A proline at the start of a helix marks this site on the formylmethanofuran dehydrogenase subunit E domain-containing protein from Arcobacteraceae. Leading up to it is a long loop that offers both hydrophobic side chains and backbone groups available for hydrogen bonding.

Target sequence: MKNIDFYKDVESIVLKDKLGQFLGVDEDFEYTFKDVVKLSGHSCPTVAGAYLMTIYSLKKLYENELPVRGEIKVELRDSKSSGITGVLANVASFLTGAKEEDGFKGLQGKFARNNLLKYESSIKGDIRFTRIDNEKSIEVSYDLTNIALSNFNPTLMQRGLQESASKEELETFGATWQQRVKEILTVHKDKTLIFY

Starting design, a minibinder of 89 residues: HVAPPADQAIYDRAAARLQKNIDIFFNHAVWQGNLSVEDAEEIIESLEEIIETLEELVADDPGNKDFREALENAQALLSFSEIYLERNR

Here is the predicted structure of the unmutated complex.
Amino acid sequence: MKNIDFYKDVESIVLKDKLGQFLGVDEDFEYTFKDVVKLSGHSCPTVAGAYLMTIYSLKKLYENELPVRGEIKVELRDSKSSGITGVLANVASFLTGAKEEDGFKGLQGKFARNNLLKYESSIKGDIRFTRIDNEKSIEVSYDLTNIALSNFNPTLMQRGLQESASKEELETFGATWQQRVKEILTVHKDKTLIFY
Amino acid sequence: HVAPPADQAIYDRAAARLQKNIDIFFNHAVWQGNLSVEDAEEIIESLEEIIETLEELVADDPGNKDFREALENAQALLSFSEIYLERNR
Repeated sequence: MKNIDFYKDVESIVLKDKLGQFLGVDEDFEYTFKDVVKLSGHSCPTVAGAYLMTIYSLKKLYENELPVRGEIKVELRDSKSSGITGVLANVASFLTGAKEEDGFKGLQGKFARNNLLKYESSIKGDIRFTRIDNEKSIEVSYDLTNIALSNFNPTLMQRGLQESASKEELETFGATWQQRVKEILTVHKDKTLIFY
Repeated sequence: HVAPPADQAIYDRAAARLQKNIDIFFNHAVWQGNLSVEDAEEIIESLEEIIETLEELVADDPGNKDFREALENAQALLSFSEIYLERNR
């Protein structure tokens, strides 16, 4: 039994990608929490929160339609270097395709990904998603203040960082860490998001 | 002879306070990125009180693994909290 076996039980999201379709990718894109973990290089409560904020905002914004990659603007409230904003933006960018000026510039003005993501927006939530086709938007924040999570042991984290932890201590730390991620993504998924 | 129940009650309260500080620090400083300097200072003050209490418990019963583990956890969180305060003041 692996610590990450629960990843397969986390709700995925399917998006249309009109550029992919035009270029012969003849299926919609399914994204999972595991894909986001591979993008980020880590699985933590911040990445879990970014995943939940993105997939549930898009599901609300599109209702019974599939979200469309490349047709969603992404706006972060805070600066690139503030708090967890960079992690949130990377996850949102991966799922939506939205990029800053460095994104794909399109094919004869179509399918562009550049200039769809920006920071330091005048919004209340951590992040806002806007459909380009109808200008509807949704804002969301991630809040753990009143969420009960399984215990966490700072000593094991510290020993691991100092390279002085035993093999058993590292395994305990990793298992405990993933248990908290699991609780956020399953037991508490409906309680961690504030929609505006 | 029987270990005094008073030490267990003192430990239970200190451990509960410690757990609250762990949750506040990691949820807000690490996972949400929104722990204020004032709140970090409050965590540090609370941890200093908790550490004093746990040091007395460890001195009274040096073989008690629960008391020693709690003290180590409080000291580790204090270290994380002090580094956070230094980087955000």

All structures and effects on binding here are a prediction model's guesses, presumably sensible but never measured.

The starting design meets the target with its first and third helices. On helix 1, I22 and F26 lie near the proline, target P154, while N27, H28, W31 and Q32 gather around target L144 and T145. On helix 3, E72, N73, A76 and F80 follow the target helix from P154 to L161. Each mutant is made from the best design so far, called the template, and is compared with it. Substituted positions always belong to the binder.

## Mutant 1: F to I at position 80

F to I at position 80 appears to impair predicted binding to the target. In the template, the phenylalanine ring reaches from helix 3 to target M157, Q158 and L161. Isoleucine only grazes target P154 and Q158, and binder N73 loses its hydrogen bond to the backbone of target T155. The shorter, branched side chain is still hydrophobic, but probably cannot span this patch. F80 stays.

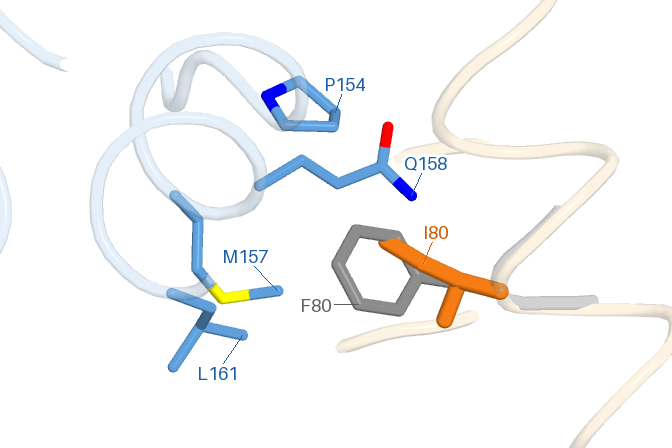
F to I at position 80, with the old side chain in gray, the new one in orange, and target P154, M157, Q158 and L161 in blue. Dashes in these pictures mark polar contacts in a single prediction; only those that persist from model to model count as bonds in the text.

## Mutant 2: S to D at position 46

With S to D at position 46, the binder may well bind the target just as before, according to the model. The position is on helix 2, and neither serine nor aspartate keeps up any contact with the target. The added negative charge seems too remote to matter, and the substitution is not carried forward.

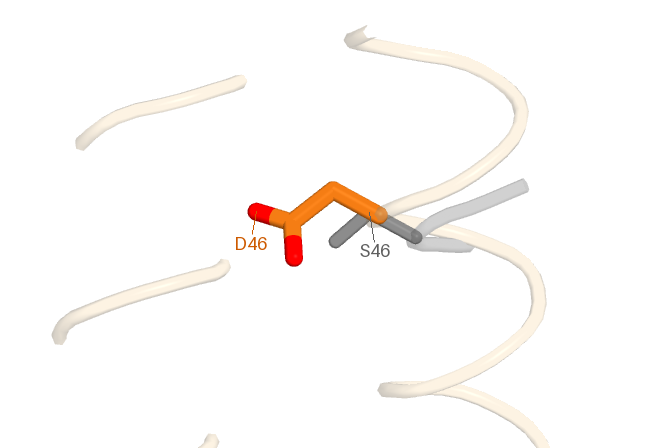
S to D at position 46, with no target residue near enough to be drawn.

## Mutant 3: V to L at position 37

The V to L change at position 37 is predicted to be neutral for binding. This helix 2 residue has no lasting contact with the target before or after, so the extra carbon of leucine presumably finds nothing there to cover. The template keeps V37.

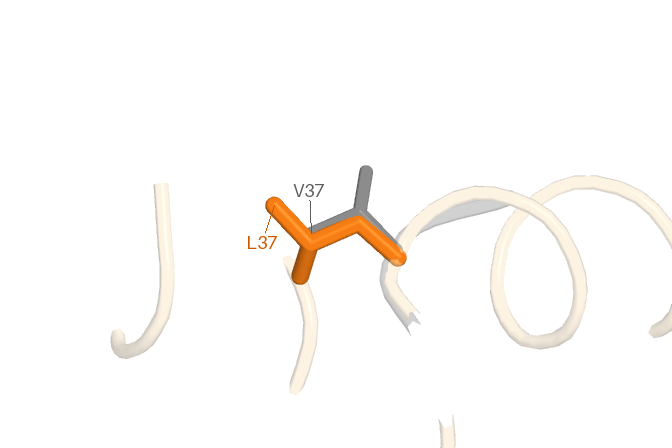
V to L at position 37, where no target residue lies close enough to show.

## Mutant 4: F to V at position 26

Swapping F to V at position 26 is expected to leave a weaker binder of the target. The helix 1 phenylalanine rests against target F152 and M157, whereas valine reaches only F152. Binder L77 gains a contact with target P154, but binder N73 loses its hydrogen bond to the backbone of target T155. The likely cost is the missing ring, which bridges the target's loop and its helix. F26 is retained.

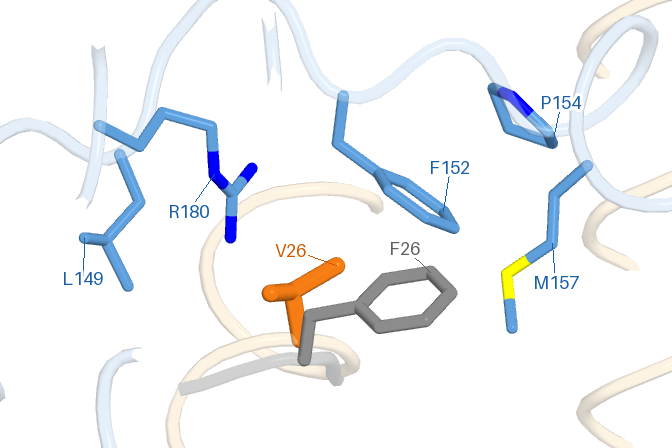
F to V at position 26, shown with target L149, F152, P154, M157 and R180.

## Mutant 5: F to Y at position 26

F to Y at position 26 appears to have no real effect on computed binding. Tyrosine keeps the contacts with target F152 and M157. Elsewhere, binder W31 picks up target R180 and binder L77 picks up target P154, to no net benefit. Read alongside the valine mutant, this suggests that the position needs the reach of an aromatic ring and tolerates a hydroxyl on it. The template is unchanged.

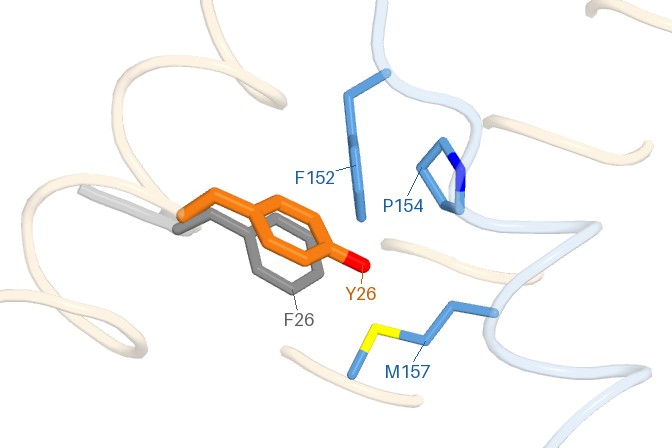
F to Y at position 26, beside target F152, P154 and M157.

## Mutant 6: I to Y at position 22

With I to Y at position 22, the prediction is that the binder may well bind the target far less avidly. Isoleucine on helix 1 fits against target F152 and P154. The tyrosine mutant cannot be placed reliably on the target, so its contacts are unknown. A plausible reading is that a long, rigid ring is too much for the space beside the proline. I22 stays.

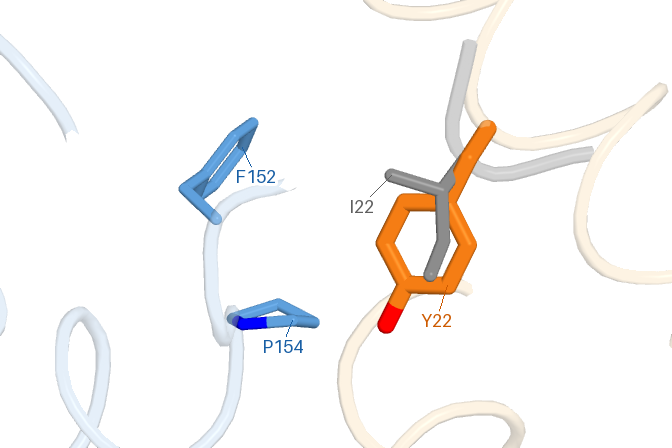
I to Y at position 22, with target F152 and P154.

## Mutant 7: N to L at position 73

The N to L change at position 73 badly hurts predicted binding. The helix 3 asparagine touches target P154 and hydrogen bonds with both the backbone and the side chain of target T155. With leucine, the model finds no trustworthy arrangement of the complex. The first turn of a helix has unpaired backbone NH groups, which an amide can satisfy and a hydrocarbon of similar size cannot, and this probably accounts for the loss. The template keeps N73.

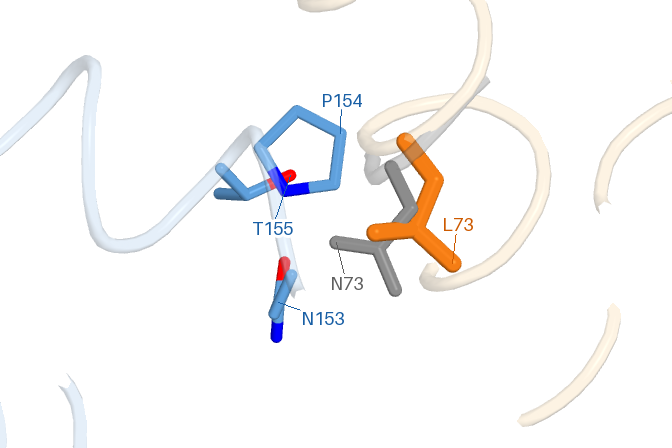
N to L at position 73, next to target N153, P154 and T155.

## Mutant 8: F to V at position 80

Swapping F to V at position 80 is predicted to give a weaker binder. Where the ring covers target M157, Q158 and L161, valine merely brushes Q158. Binder A76 shifts from target Q158 to T155, binder N73 loses its bond to the T155 backbone, and binder Q32 no longer rests on target D143. As with isoleucine, a short branched side chain seems to leave the patch uncovered and unsettle other contacts. The substitution is dropped.

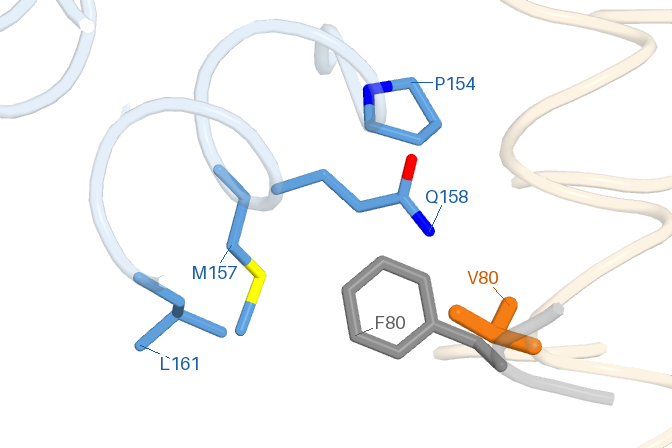
F to V at position 80, shown against target P154, M157, Q158 and L161.

## Mutant 9: F to N at position 80

F to N at position 80 appears to weaken modelled binding. Of the ring's contacts with target M157, Q158 and L161, only a faint touch on M157 survives. Binder W31 gains a contact with target R180, which does not make up the difference. Asparagine is both small and polar, and either property could suit it poorly to a surface of methionine and leucine. F80 remains.

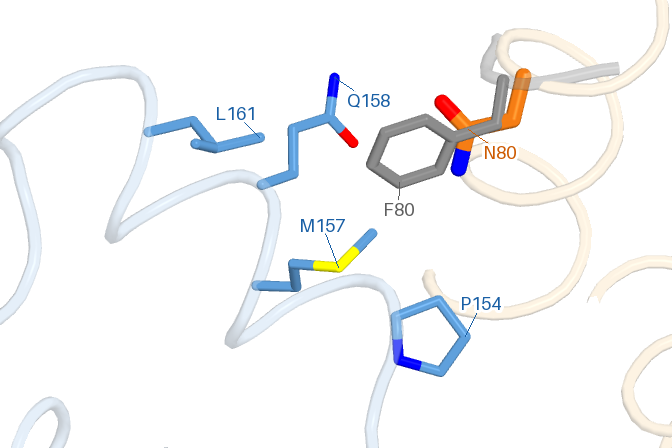
F to N at position 80, with target P154, M157, Q158 and L161.

## Mutant 10: P to S at position 4

With P to S at position 4, the binder may well bind the target more avidly, by the model's estimate. The residue lies in a loop near the binder's N terminus and has no steady partner on the target in either form. Binder W31 gains a contact with target R180, but that also occurs in mutants 5 and 9 without any improvement, so the contacts do not explain the result. This mutant becomes the template, and S4 is carried forward.

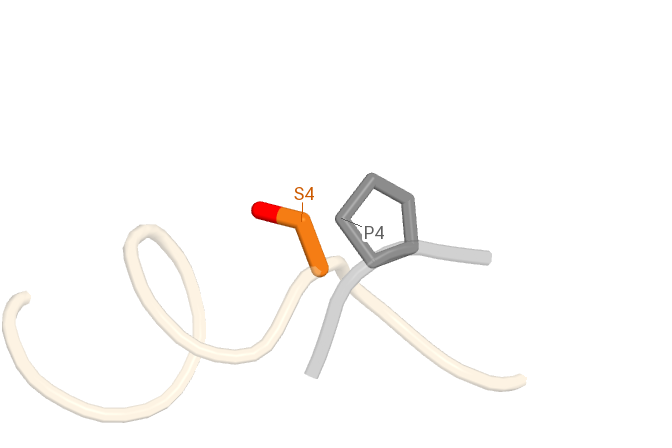
P to S at position 4, with no target residue within drawing range.

## Mutant 11: N to L at position 27

The N to L change at position 27 is computed to hurt binding. In the current template, this helix 1 asparagine lies against target L144 and hydrogen bonds to target R180 and to the backbone of L144 and I147. Leucine touches target L144 and T145 but makes none of those bonds. Binder H28 also loses its hydrogen bond and packing with target T145, and binder W31 loses target W177. The amide probably holds this part of the helix in register with the target loop. N27 is kept.

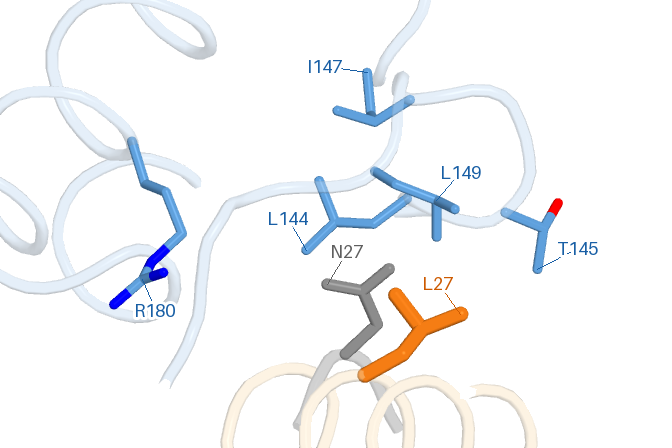
N to L at position 27, among target L144, T145, I147, L149 and R180.

## Mutant 12: D to T at position 23

Swapping D to T at position 23 is expected to make the design a stronger binder of the target. From helix 1, aspartate and threonine each lean on target L149 and hydrogen bond to its backbone, so the contacts alone do not account for the gain. One possibility is that a neutral side chain with a methyl group is easier to bury beside leucine than a carboxylate. This mutant becomes the template, which now carries S4 and T23.

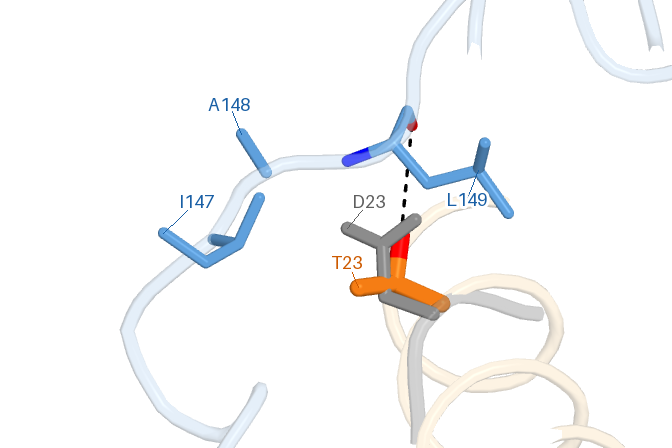
D to T at position 23, alongside target I147, A148 and L149.

## Mutant 13: Q to M at position 32

Q to M at position 32 appears to leave predicted binding about where it is. The helix 1 glutamine lies along target Y142, D143 and L144 and hydrogen bonds to the backbone of Y142 and L144. Methionine keeps the packing without the bonds, and binder I22 gains a contact with target F152. Either those bonds add little, or hydrophobic contact from a similarly slender side chain compensates. The template keeps Q32.

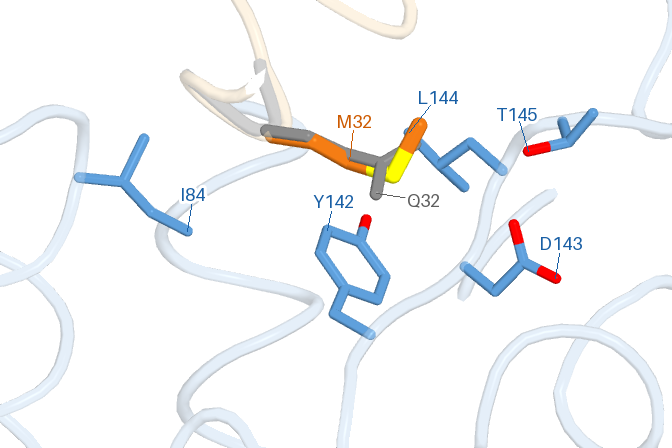
Q to M at position 32, with target I84, Y142, D143, L144 and T145.

## Mutant 14: Q to Y at position 32

With Q to Y at position 32, the modelled binder may well hold the target less avidly. Tyrosine still touches target Y142, but gives up the backbone bonds and the contacts with D143 and L144. It reaches target I84 and D126 instead, hydrogen bonding to D126. Binder H28 loses its bond to target T145, and binder W31 comes off target L144. Since methionine does without the backbone bonds at no evident cost, the bulk of the ring is the likelier problem. Q32 stays.

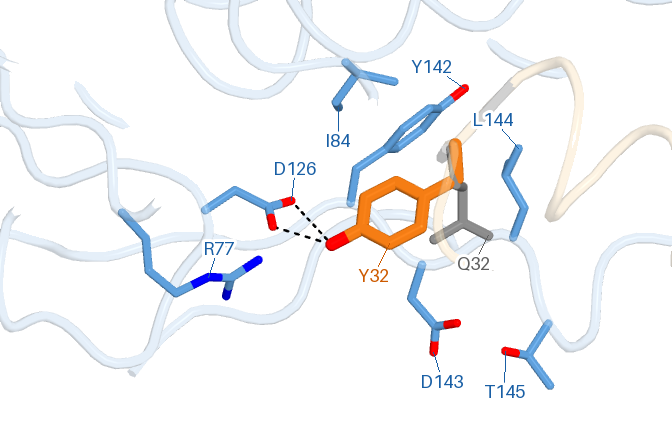
Q to Y at position 32, with target residues including I84, D126, Y142, D143 and L144.

## Mutant 15: F to Y at position 80

The F to Y change at position 80 is predicted to hurt binding. In this template, phenylalanine contacts target P154, M157, Q158 and L161. Tyrosine adds hydrogen bonds to the backbone of P154 and Q158 but loses L161. The new bonds apparently do not repay the lost hydrophobic contact and the cost of taking a hydroxyl out of water. The substitution, though tolerated at position 26, is unfavorable here and is not kept.

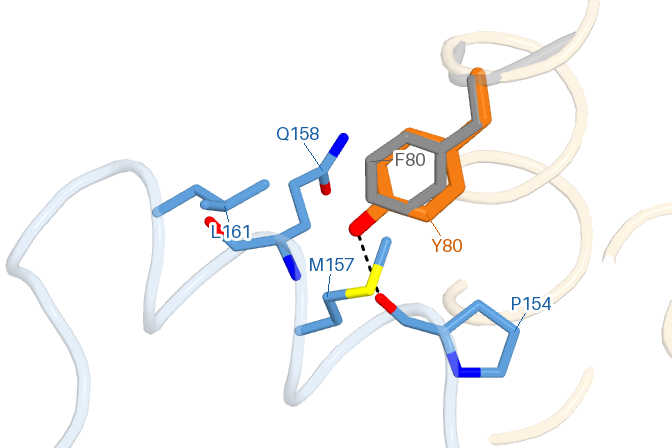
F to Y at position 80, beside target P154, M157, Q158 and L161.

## Mutant 16: I to V at position 22

Swapping I to V at position 22 is expected to leave an about equally good binder. Isoleucine in the current template rests on target P154, and valine does the same with one carbon fewer. Taken with the tyrosine mutant, this suggests a snug space that accepts a small trim much more readily than a large ring. The template retains I22.

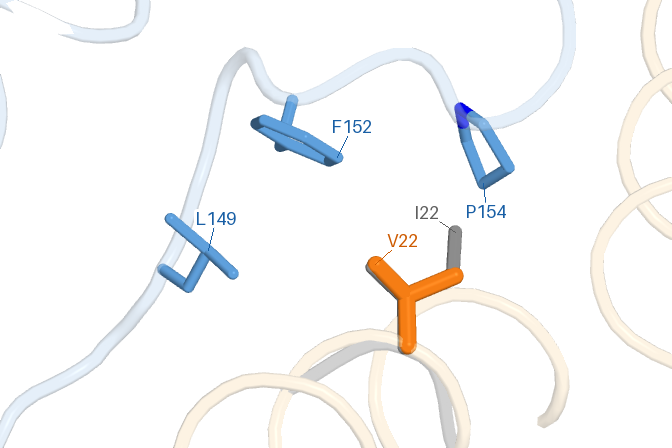
I to V at position 22, near target L149, F152 and P154.

## Mutant 17: F to R at position 80

F to R at position 80 appears to impair predicted binding severely. Phenylalanine covers target P154, M157, Q158 and L161, while the arginine mutant yields no dependable bound structure to inspect. Arginine has ample length, but would presumably bring a charge onto a largely nonpolar patch with no acidic partner among those residues. F80 stays.

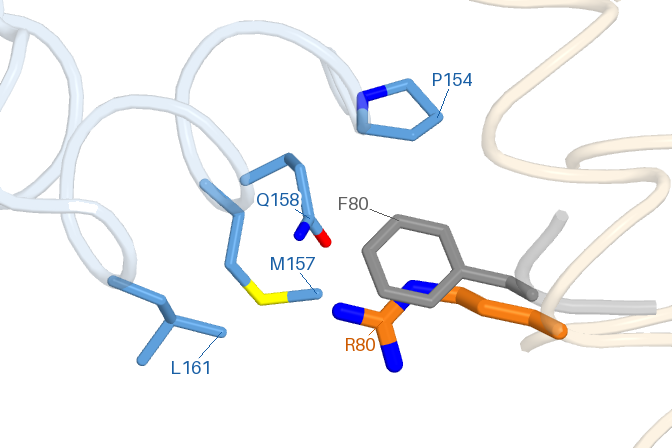
F to R at position 80, drawn with target P154, M157, Q158 and L161.

## What this target wants from a binder

The best design overall is mutant 12, which combines P to S at position 4 with D to T at position 23. It is predicted to bind far better than the starting design, and its interface is modelled with confidence.

Final sequence: HVASPADQAIYDRAAARLQKNITIFFNHAVWQGNLSVEDAEEIIESLEEIIETLEELVADDPGNKDFREALENAQALLSFSEIYLERNR

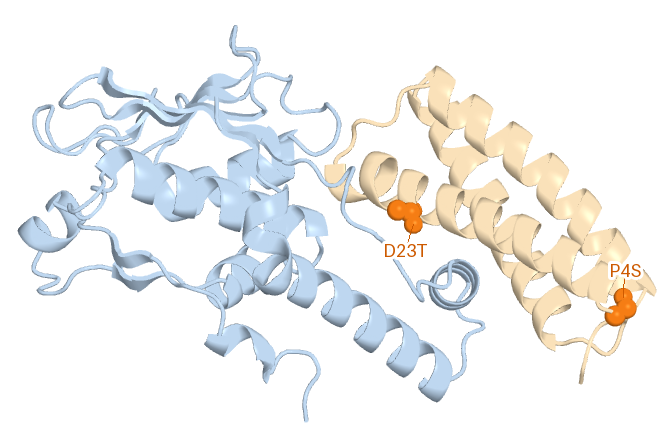
The whole final complex, with the target in pale blue, the binder in pale orange, and the side chains that differ from the start as orange spheres.

The predictions favor a binder that surrounds target P154 and the nearby hydrophobic residues with closely fitted nonpolar side chains. Binder position 80 does best with phenylalanine, which reaches target M157 and L161. Isoleucine, valine, asparagine and tyrosine all fall short there, and arginine falls far short. Position 26 favors an aromatic ring, phenylalanine or tyrosine, over valine. Position 22 favors compact isoleucine or valine, and tyrosine is strongly disfavored.

They also favor asparagine where the target offers its backbone: binder N73 at target T155, and binder N27 at target L144 and I147. Leucine is best avoided at both, especially at 73. Position 32 accepts slender, flexible glutamine or methionine but does worse with tyrosine, and position 23 prefers threonine to aspartate beside target L149. Binder Q19, H28, W31, E72 and A76 also contact the target in the final model, but their preferences are untested. Away from the interface, the helix 2 substitutions make no predicted difference, while serine at position 4 is favored for reasons the contacts do not reveal.